The starting design was an antibody Fv directed against acyl carrier protein.

Target sequence: MKENILDDLIAFLYRETRGYEVVISEDTEIESDLGVTGDDGEELICKFAKIYNVDITNFYFTKYFYPESMTSYHSNDVKVLKVRDLLNAVKAGKLNDDIIGK

Starting design: VH: EVQLVESGGGLVQPGGSLRLSCAASGFTFSKYIMNWVRQAPGKGLEWVGEIRKKSRGYTTHYAESVKGRFTISRDDSKNSLYLQMNSLKTEDTAVYYCARESEEVTDSGSYTYYFLPWGQGTTVTVSS VL: DIVMTQTPLSLSVTPGQPASISCKSSQSVALNTGIYLLNWVLQKPGQSPQRLIYEASTRDSGVPDRFSGSGSGTDFTLKISRVEAEDVGVYYCMQDYLGFTFGQGTKLEIK

Structure prediction before any mutation:
């Protein structure tokens, strides 16, 4: 079951981003590699949480997704969210700063 | 009241160009992924391509059969979708539909995606 | 692209009789949860396409229960238990697993 979750998550990400030219892996960064920002990031995570039954009540979107209108003032201020983090969230049943990669 | 109306179809020679328009009304156009789908005479439906929202830089994706020749664009201030068709071939002869990509949460907790509404279509004929 | 192959391409049915349409995908359209991202769509004469079935077997809202979908692996079937005059049109299977692709269509006519 756990090994199959990654393949399913990759298929979900391809559907949501239409990024068929990108090879998605556990190391893929949701914002920078797949171009998911602003309202798209919130929408993606909400769909992810509903599909995988993941608690996101303590996930703070502005820490991981730049608003559409913000400039690139983000080195060290915004945390990186990877596919691996979503995979670990499915396993833990929740997505929060404690799950997201160190 | 949700409507899509295509225009700009016509007769064009192979190698020519044509630009299709799709006027949207009755919904917040800027919030939706928009698609073009075509149907050649006596044939089935074929997805042509999509254009995503402003937040994604209006990123586009195309079927292999049209990649490099067709360009999808949109103007959210005019609620309009466009298809620029270049280097037209006789096999591009079809009725062209614009379609809004819609989504729905399923009982299984997943998402399903479908096209609703569709426009009435505009006919493109490529022949010498 | 995922290729969707329908059989038959044309079907002529006496009213009240059953109809069956087959669809095969060139590769998996399944989520790892076992959900198949396979749809059936009907285009009635002079109308825009309308979805009948999603997730291989779930009827869309307002679709009569004489329509049923089934399938496993890459093989899917749409059945109409009793064909009515209003069922005429072209039936497509369509996958929404990776992009969208339609089958060739099956034209249903009344004998």
């Amino acid at each position: 079951m756990k090994e199959n979750i990654l393949d399913d998550l990759i298929a979900f990400l391809y559907r949501e981003t239409r990024g068929y030219e990108v090879v998605i892996s556990e190391d893929t960064e949701i914002e920078s590699d797949l171009g998911v920002t602003g309202d798209d990031g919130e929408e993606l995570i909400c769909k992810f949480a509903k599909i995988y039954n993941v608690d996101i009540t303590n996930f703070y979107f502005t820490k991981y997704f730049y608003p559409e209108s913000m400039t690139s003032y983000h080195s060290n201020d915004v945390k990186v969210l990877k596919v691996r983090d979503l995979l670990n969230a499915v396993k833990a049943g929740k997505l929060n700063d404690d799950i997201i990669g160190k | 009241e949700v409507q899509l109306v295509e225009s700009g179809g016509g007769l064009v020679q192979p190698g020519g160009s044509l630009r299709l328009s799709c006027a949207a009304s009755g919904f917040t156009f800027s919030k939706y992924i928009m698609n073009w789908v075509r149907q050649a005479p006596g044939k089935g439906l074929e997805w042509v391509g999509e254009i995503r929202k402003k937040s994604r830089g209006y990123t586009t994706h195309y079927a292999e059969s049209v990649k490099g020749r067709f360009t999808i664009s949109r103007d959210d201030s005019k609620n309009s979708l466009y298809l620029q068709m270049n280097s037209l071939k006789t096999e591009d002869t079809a009725v062209y539909y614009c379609a809004r990509e819609s989504e729905e949460v399923t009982d299984s907790g997943s998402y399903t995606y479908y096209f609703l509404p569709w426009g009435q279509g505009t006919t493109v004929t490529v022949s010498s | 692209d995922i290729v969707m192959t329908q059989t038959p391409l044309s079907l002529s049915v006496t009213p009240g009789q059953p109809a069956s349409i087959s669809c095969k995908s060139s590769q998996s359209v399944a989520l790892n949860t076992g959900i198949y991202l396979l749809n059936w769509v009907l285009q009635k004469p002079g109308q825009s396409p309308q979805r009948l079935i999603y997730e291989a077997s779930t009827r869309d809202s307002g679709v009569p229960d004489r329509f049923s979908g089934s399938g496993s692996g890459t093989d899917f079937t749409l059945k109409i238990s009793r064909v009515e005059a209003e069922d005429v049109g072209v039936y497509y299977c369509m996958q929404d697993y990776l992009g969208f692709t339609f089958g060739q269509g099956t034209k249903l006519e009344i004998k």

All structures were modelled, and every binding effect is a prediction drawn from them, not a measurement. Binder residues carry the prefix H: (heavy) or L: (light), target residues have none, and numbering is sequential along each chain.

CDR-H3 lay across Arg15, Lys47, Lys50 and Ile51, while CDR-H2 reached the acidic Asp40 and Glu43. H:Glu50 and H:Glu101 formed salt bridges with Arg18, in a target loop. The light chain touched the helix bearing Asp8, Ala11 and Arg15 and extended to Tyr20.

## Candidate 1

L:D96S and L:G99F were combined in CDR-L3, where the aspartate had formed a salt bridge with Arg15 and the glycine backbone a hydrogen bond with Tyr20. Predicted binding was reduced. No reliable pose emerged, so lost charge pairing and crowding by phenylalanine both remained possible causes.

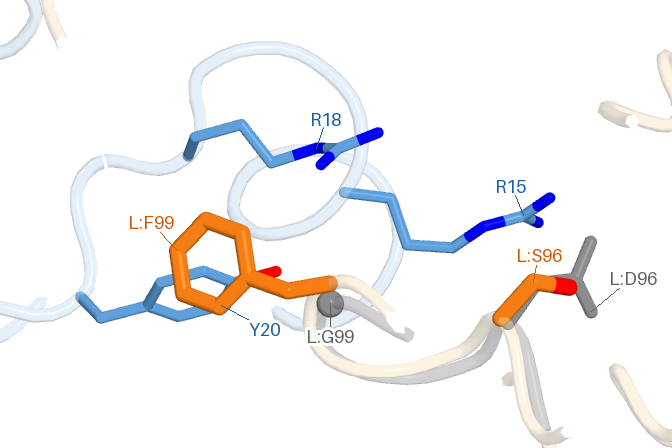
L:D96S and L:G99F overlaid on the parent pose near Arg15, Arg18 and Tyr20, with old side chains gray, new ones orange and target residues blue. Throughout, dashed lines are the polar contacts of just the one model drawn; a bond that most other predictions lack is treated as absent in the text.

## Candidate 2

H:Y111F removed the hydroxyl from a CDR-H3 ring resting against Lys47, Lys50 and Ile51. It was neutral for predicted binding and was not retained. Phenylalanine kept the Lys47 and Ile51 contacts and the backbone hydrogen bond to Arg15, suggesting that the hydroxyl was dispensable.

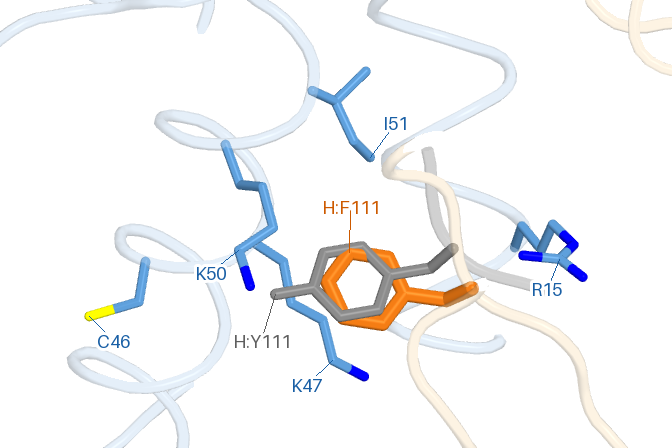
H:Y111F with Arg15, Lys47, Lys50 and Ile51.

## Candidate 3

H:G109N replaced a CDR-H3 glycine that grazed Lys50 and Ile51. Against the parent sequence, the variant lost on predicted affinity. It could not be placed confidently, leaving no contacts to explain the loss.

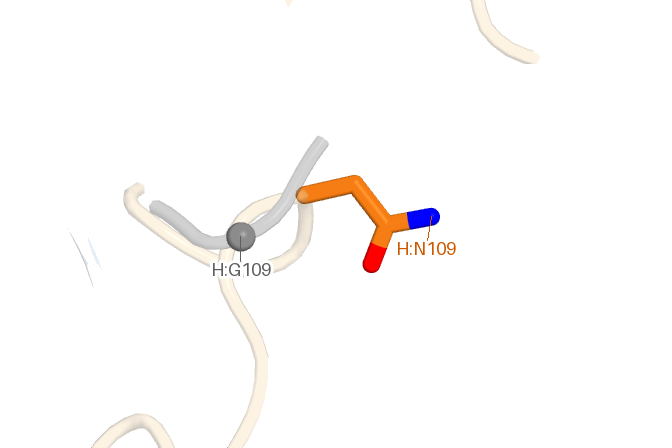
H:G109N, with no target residue near enough to be drawn.

## Candidate 4

L:Y97P replaced the CDR-L3 tyrosine lying against Ala11. Modelled with the target, the variant appeared to be a weaker binder. Its pose was uncertain, but proline may have distorted the loop as well as removing the aromatic contact.

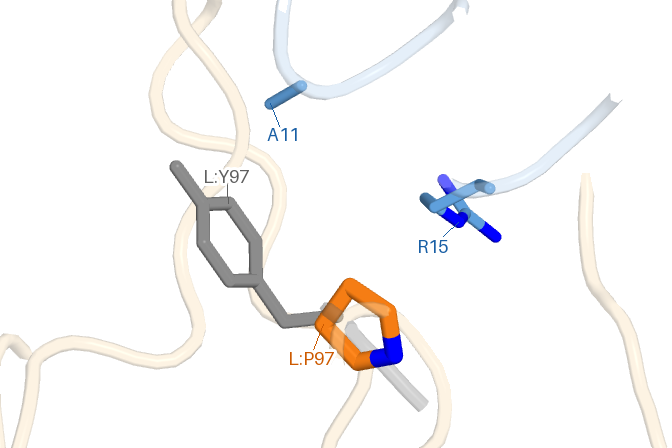
L:Y97P overlaid on the parent pose beside Ala11 and Arg15.

## Candidate 5

H:R52N changed a CDR-H2 arginine that hydrogen-bonded to the Glu16 backbone and lay against Thr17 and the likewise positive Arg18. The mutation boosted predicted binding and was carried forward. Asparagine only brushed Thr17 and Arg18, while H:Arg56 gained a bond to the Thr17 backbone and lost its Asp40 salt bridge. Relief of repulsion near Arg18 probably outweighed the lost contacts.

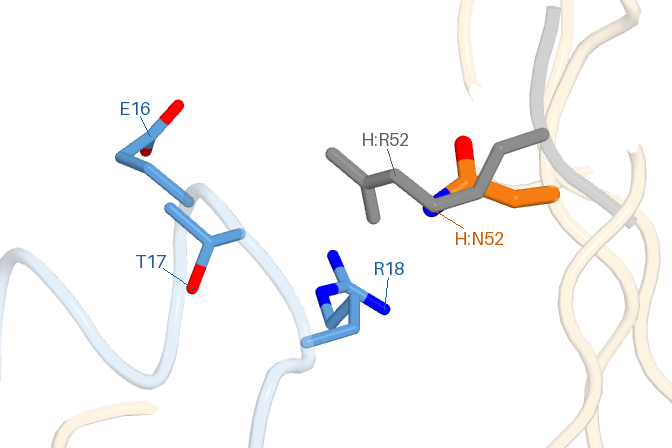
H:R52N with Glu16, Thr17 and Arg18.

## Candidate 6

L:F100M altered a CDR-L3 phenylalanine now in only marginal contact with Arg18. Computed binding fell sharply, and no dependable pose was obtained. So slight a contact did not explain the drop; the ring may have supported the binder's own loops.

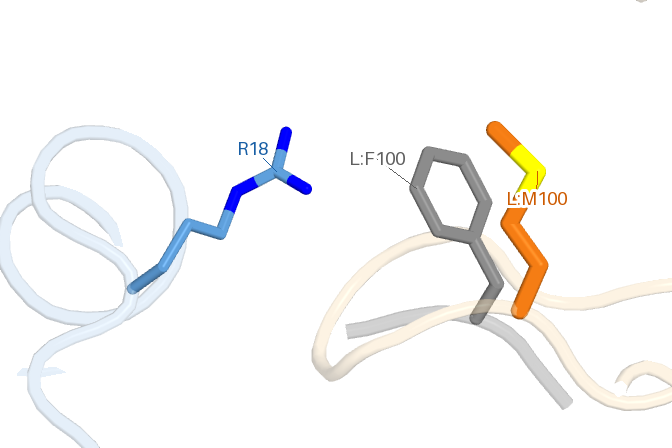
L:F100M overlaid on the parent pose beside Arg18.

## Candidate 7

L:L37Y enlarged a CDR-L1 residue that scarcely reached Arg15. It was favorable for predicted binding and entered the parent sequence. Tyrosine lay against Arg15 and hydrogen-bonded to it, so its greater reach and polar tip plausibly accounted for the gain.

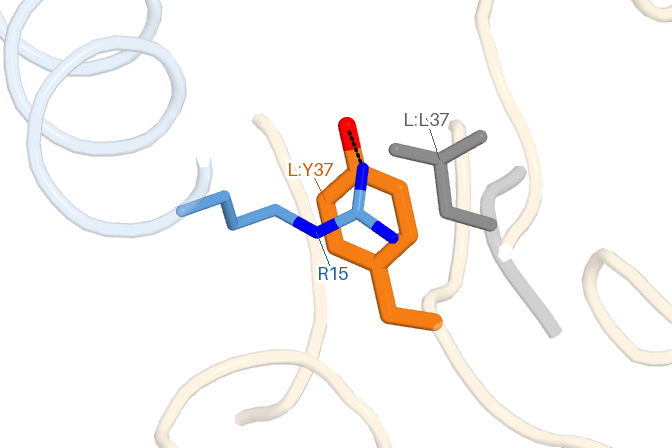
L:L37Y with Arg15.

## Candidate 8

H:S55F and H:G109W replaced a CDR-H2 serine hydrogen-bonded to Asp40 and the glycine near Lys50 and Ile51. The variant lost heavily to the parent sequence on predicted affinity. Phenylalanine touched Asp40 without the hydrogen bond, tryptophan found no stable contact, and the salt bridge from H:Lys53 to Glu43 disappeared. Either bulky residue could have been responsible.

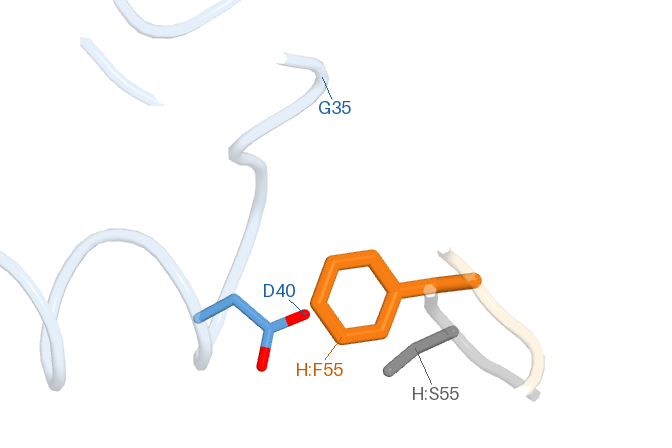
H:S55F near Gly35 and Asp40, with the parent overlaid on the variant's pose.

## Candidate 9

L:G99Y added a ring where the glycine backbone bonded to Tyr20. In the modelled complex, the variant seemed to bind more weakly. Tyrosine merely skimmed Arg18 and Gly19, and the pose shifted, breaking the bonds of H:Lys53 and H:Ser55 to the acidic patch. The position probably lacked room for a large side chain.

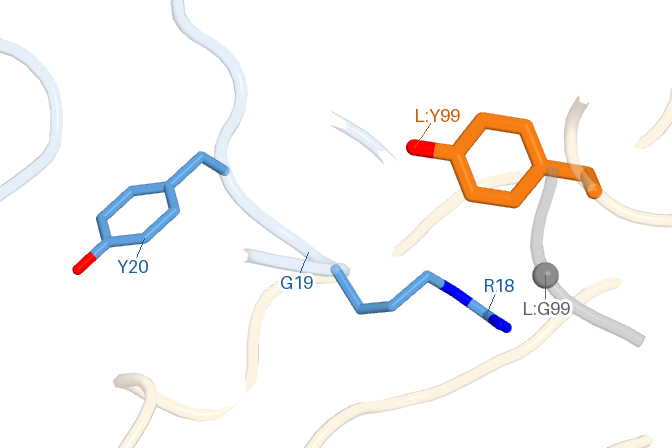
L:G99Y with Arg18, Gly19 and Tyr20.

## Candidate 10

H:R56K exchanged the CDR-H2 arginine that hydrogen-bonded to the backbones of Thr17, Leu34 and Gly35. In this binder, the mutation reduced predicted binding. Lysine still touched Asp40 but made none of those bonds, suggesting that charge alone could not replace the several donors of the guanidinium group.

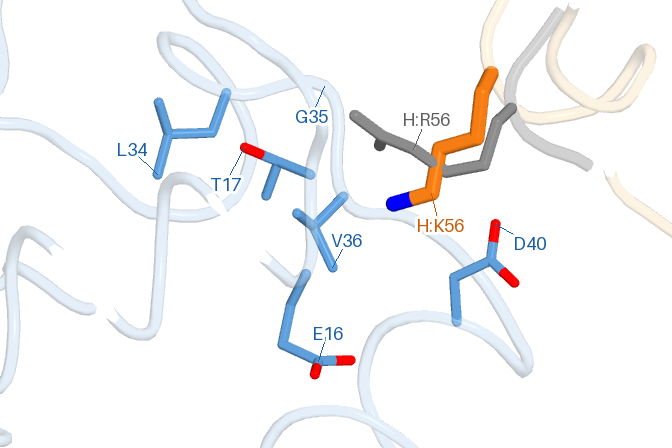
H:R56K with Thr17, Leu34, Gly35 and Asp40.

## Candidate 11

H:E103D shortened a CDR-H3 glutamate that paired with Lys47 and sat near Glu43. Predicted binding was essentially unchanged, and the parent sequence was kept. Aspartate preserved the salt bridge, which apparently tolerated either length.

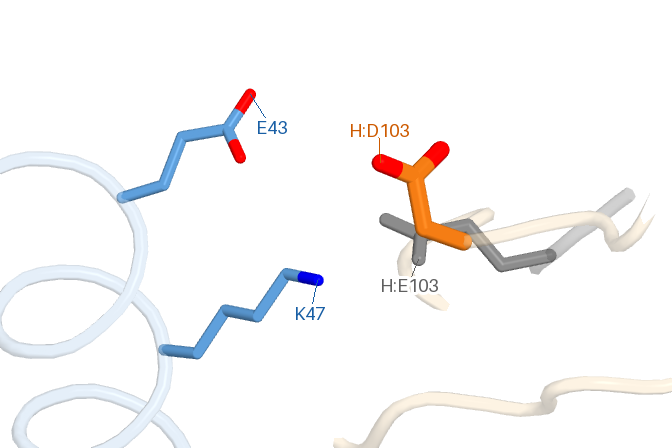
H:E103D with Glu43 and Lys47.

## Candidate 12

H:V105Y, at a CDR-H3 valine touching Lys50, was combined with H:Y111F, at the ring over Lys47, Lys50 and Ile51. The pair was favorable for computed binding and was carried forward. H:Tyr105 rested on Lys50 and bonded to its backbone, while H:Phe111 held Lys47 and Ile51. The added bond may have helped, although H:V105Y was not tested alone.

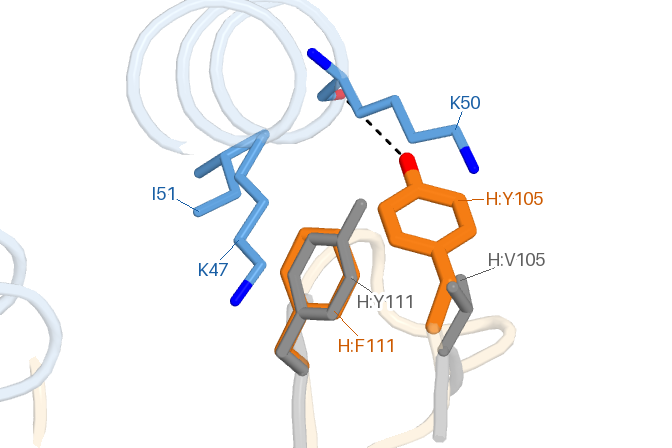
H:V105Y and H:Y111F with Lys47, Lys50 and Ile51.

## Candidate 13

H:Y105E, H:G109N and L:A30E replaced the tyrosine on Lys50, the glycine grazing Ile51 and a CDR-L1 alanine with no persistent contact. The variant beat the parent sequence on predicted affinity, and all three mutations were kept. H:Glu105 formed a salt bridge with Lys50, H:Asn109 leaned on the same lysine, and L:Glu30 just reached Lys2. Charge complementarity probably contributed. Because H:G109N alone had been unfavorable, its effect may have depended on its neighbours or been outweighed.

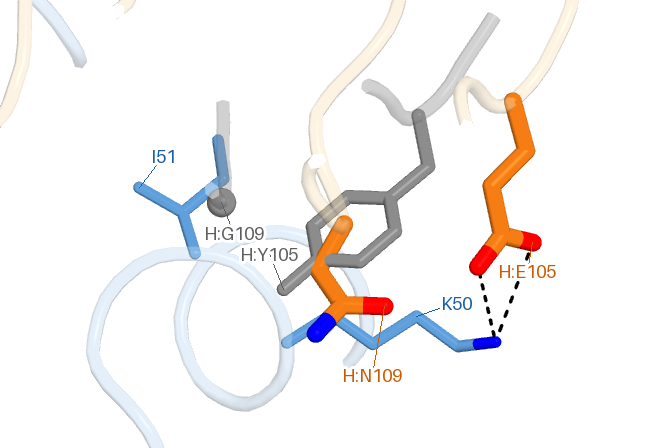
H:Y105E and H:G109N with Lys50 and Ile51.

## Candidate 14

H:E105Y restored tyrosine in place of the glutamate paired with Lys50. As modelled, the variant was a far weaker binder. This time tyrosine made no lasting target contact, and H:Asn109 also left Lys50. The salt bridge therefore seemed important in this background; tyrosine may have fitted only while H:Gly109 was present.

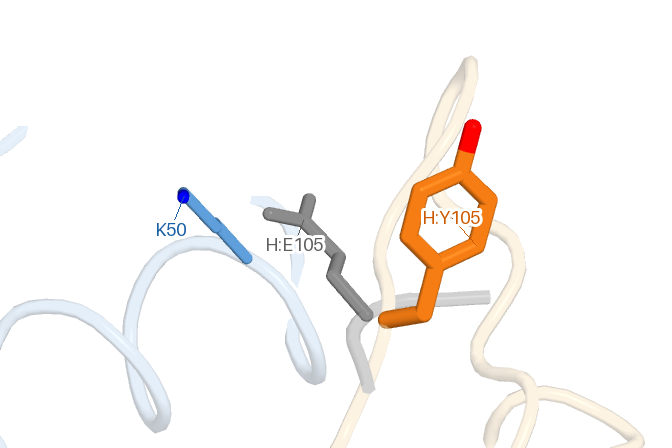
H:E105Y with Lys50.

## Candidate 15

H:Y113R replaced a CDR-H3 tyrosine that lay against Arg15 and hydrogen-bonded to Glu16 and Lys47. It did not appreciably alter predicted binding and was not adopted. Arginine formed a salt bridge with Glu16, but repulsion from nearby Arg15, Arg18 and Lys47 plausibly cancelled the benefit.

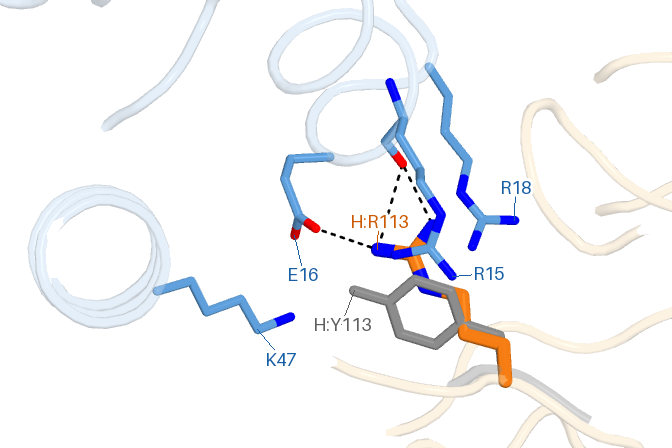
H:Y113R with Arg15, Glu16, Arg18 and Lys47.

## Candidate 16

H:E101K, L:N32D and L:Y97F changed the CDR-H3 glutamate paired with Arg18, a CDR-L1 asparagine whose backbone bonded to Asp8, and the tyrosine on Ala11. Predicted binding was greatly reduced. H:Lys101 and L:Asp32 placed like charges beside Arg18 and Asp8, respectively, while L:Phe97 still touched Ala11. Repulsion was the likely cause, though the individual effects were not separated.

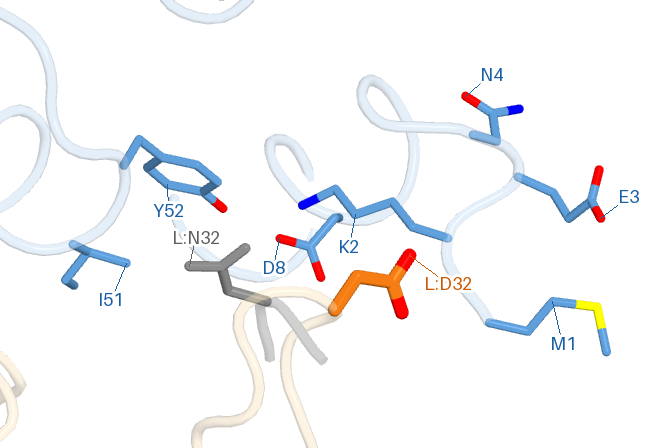
L:N32D with Lys2, Asp8, Ile51 and Tyr52.

## Final design and target preferences

Candidate 13 was the best design overall, with predicted binding far better than at the start. It carried H:R52N, H:V105E, H:G109N, H:Y111F, L:A30E and L:L37Y.

Final design: VH: EVQLVESGGGLVQPGGSLRLSCAASGFTFSKYIMNWVRQAPGKGLEWVGEINKKSRGYTTHYAESVKGRFTISRDDSKNSLYLQMNSLKTEDTAVYYCARESEEETDSNSFTYYFLPWGQGTTVTVSS VL: DIVMTQTPLSLSVTPGQPASISCKSSQSVELNTGIYYLNWVLQKPGQSPQRLIYEASTRDSGVPDRFSGSGSGTDFTLKISRVEAEDVGVYYCMQDYLGFTFGQGTKLEIK

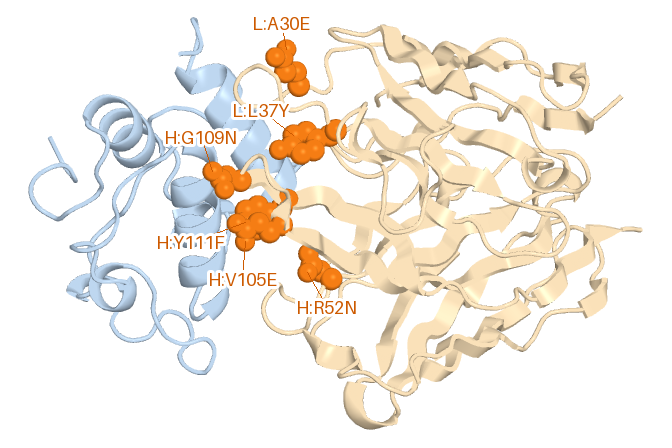
The final complex, with the target pale blue, the binder pale orange and side chains differing from the start as orange spheres.

The predictions favored acidic partners for the target's basic residues: H:Glu50 and H:Glu101 for Arg18, L:Asp96 for Arg15, H:Glu105 for Lys50, and either acid at H:103 for Lys47. Around Asp40, the preferred design kept H:Lys53, H:Ser55 and, specifically, arginine at H:56 to bond to the neighbouring target backbone. Aromatic rings suited L:37 against Arg15, L:97 against Ala11 and H:111 over Lys47 and Ile51. Phenylalanine was preferred at L:100 despite little target contact, whereas H:113 accepted tyrosine or arginine.

The models disfavored positive charge facing Arg18 at H:52 and probably H:101, bulk at L:99 and proline at L:97. Large rings at H:55 and H:109 and an acid at L:32 also appeared best avoided, although these were assessed only in combinations.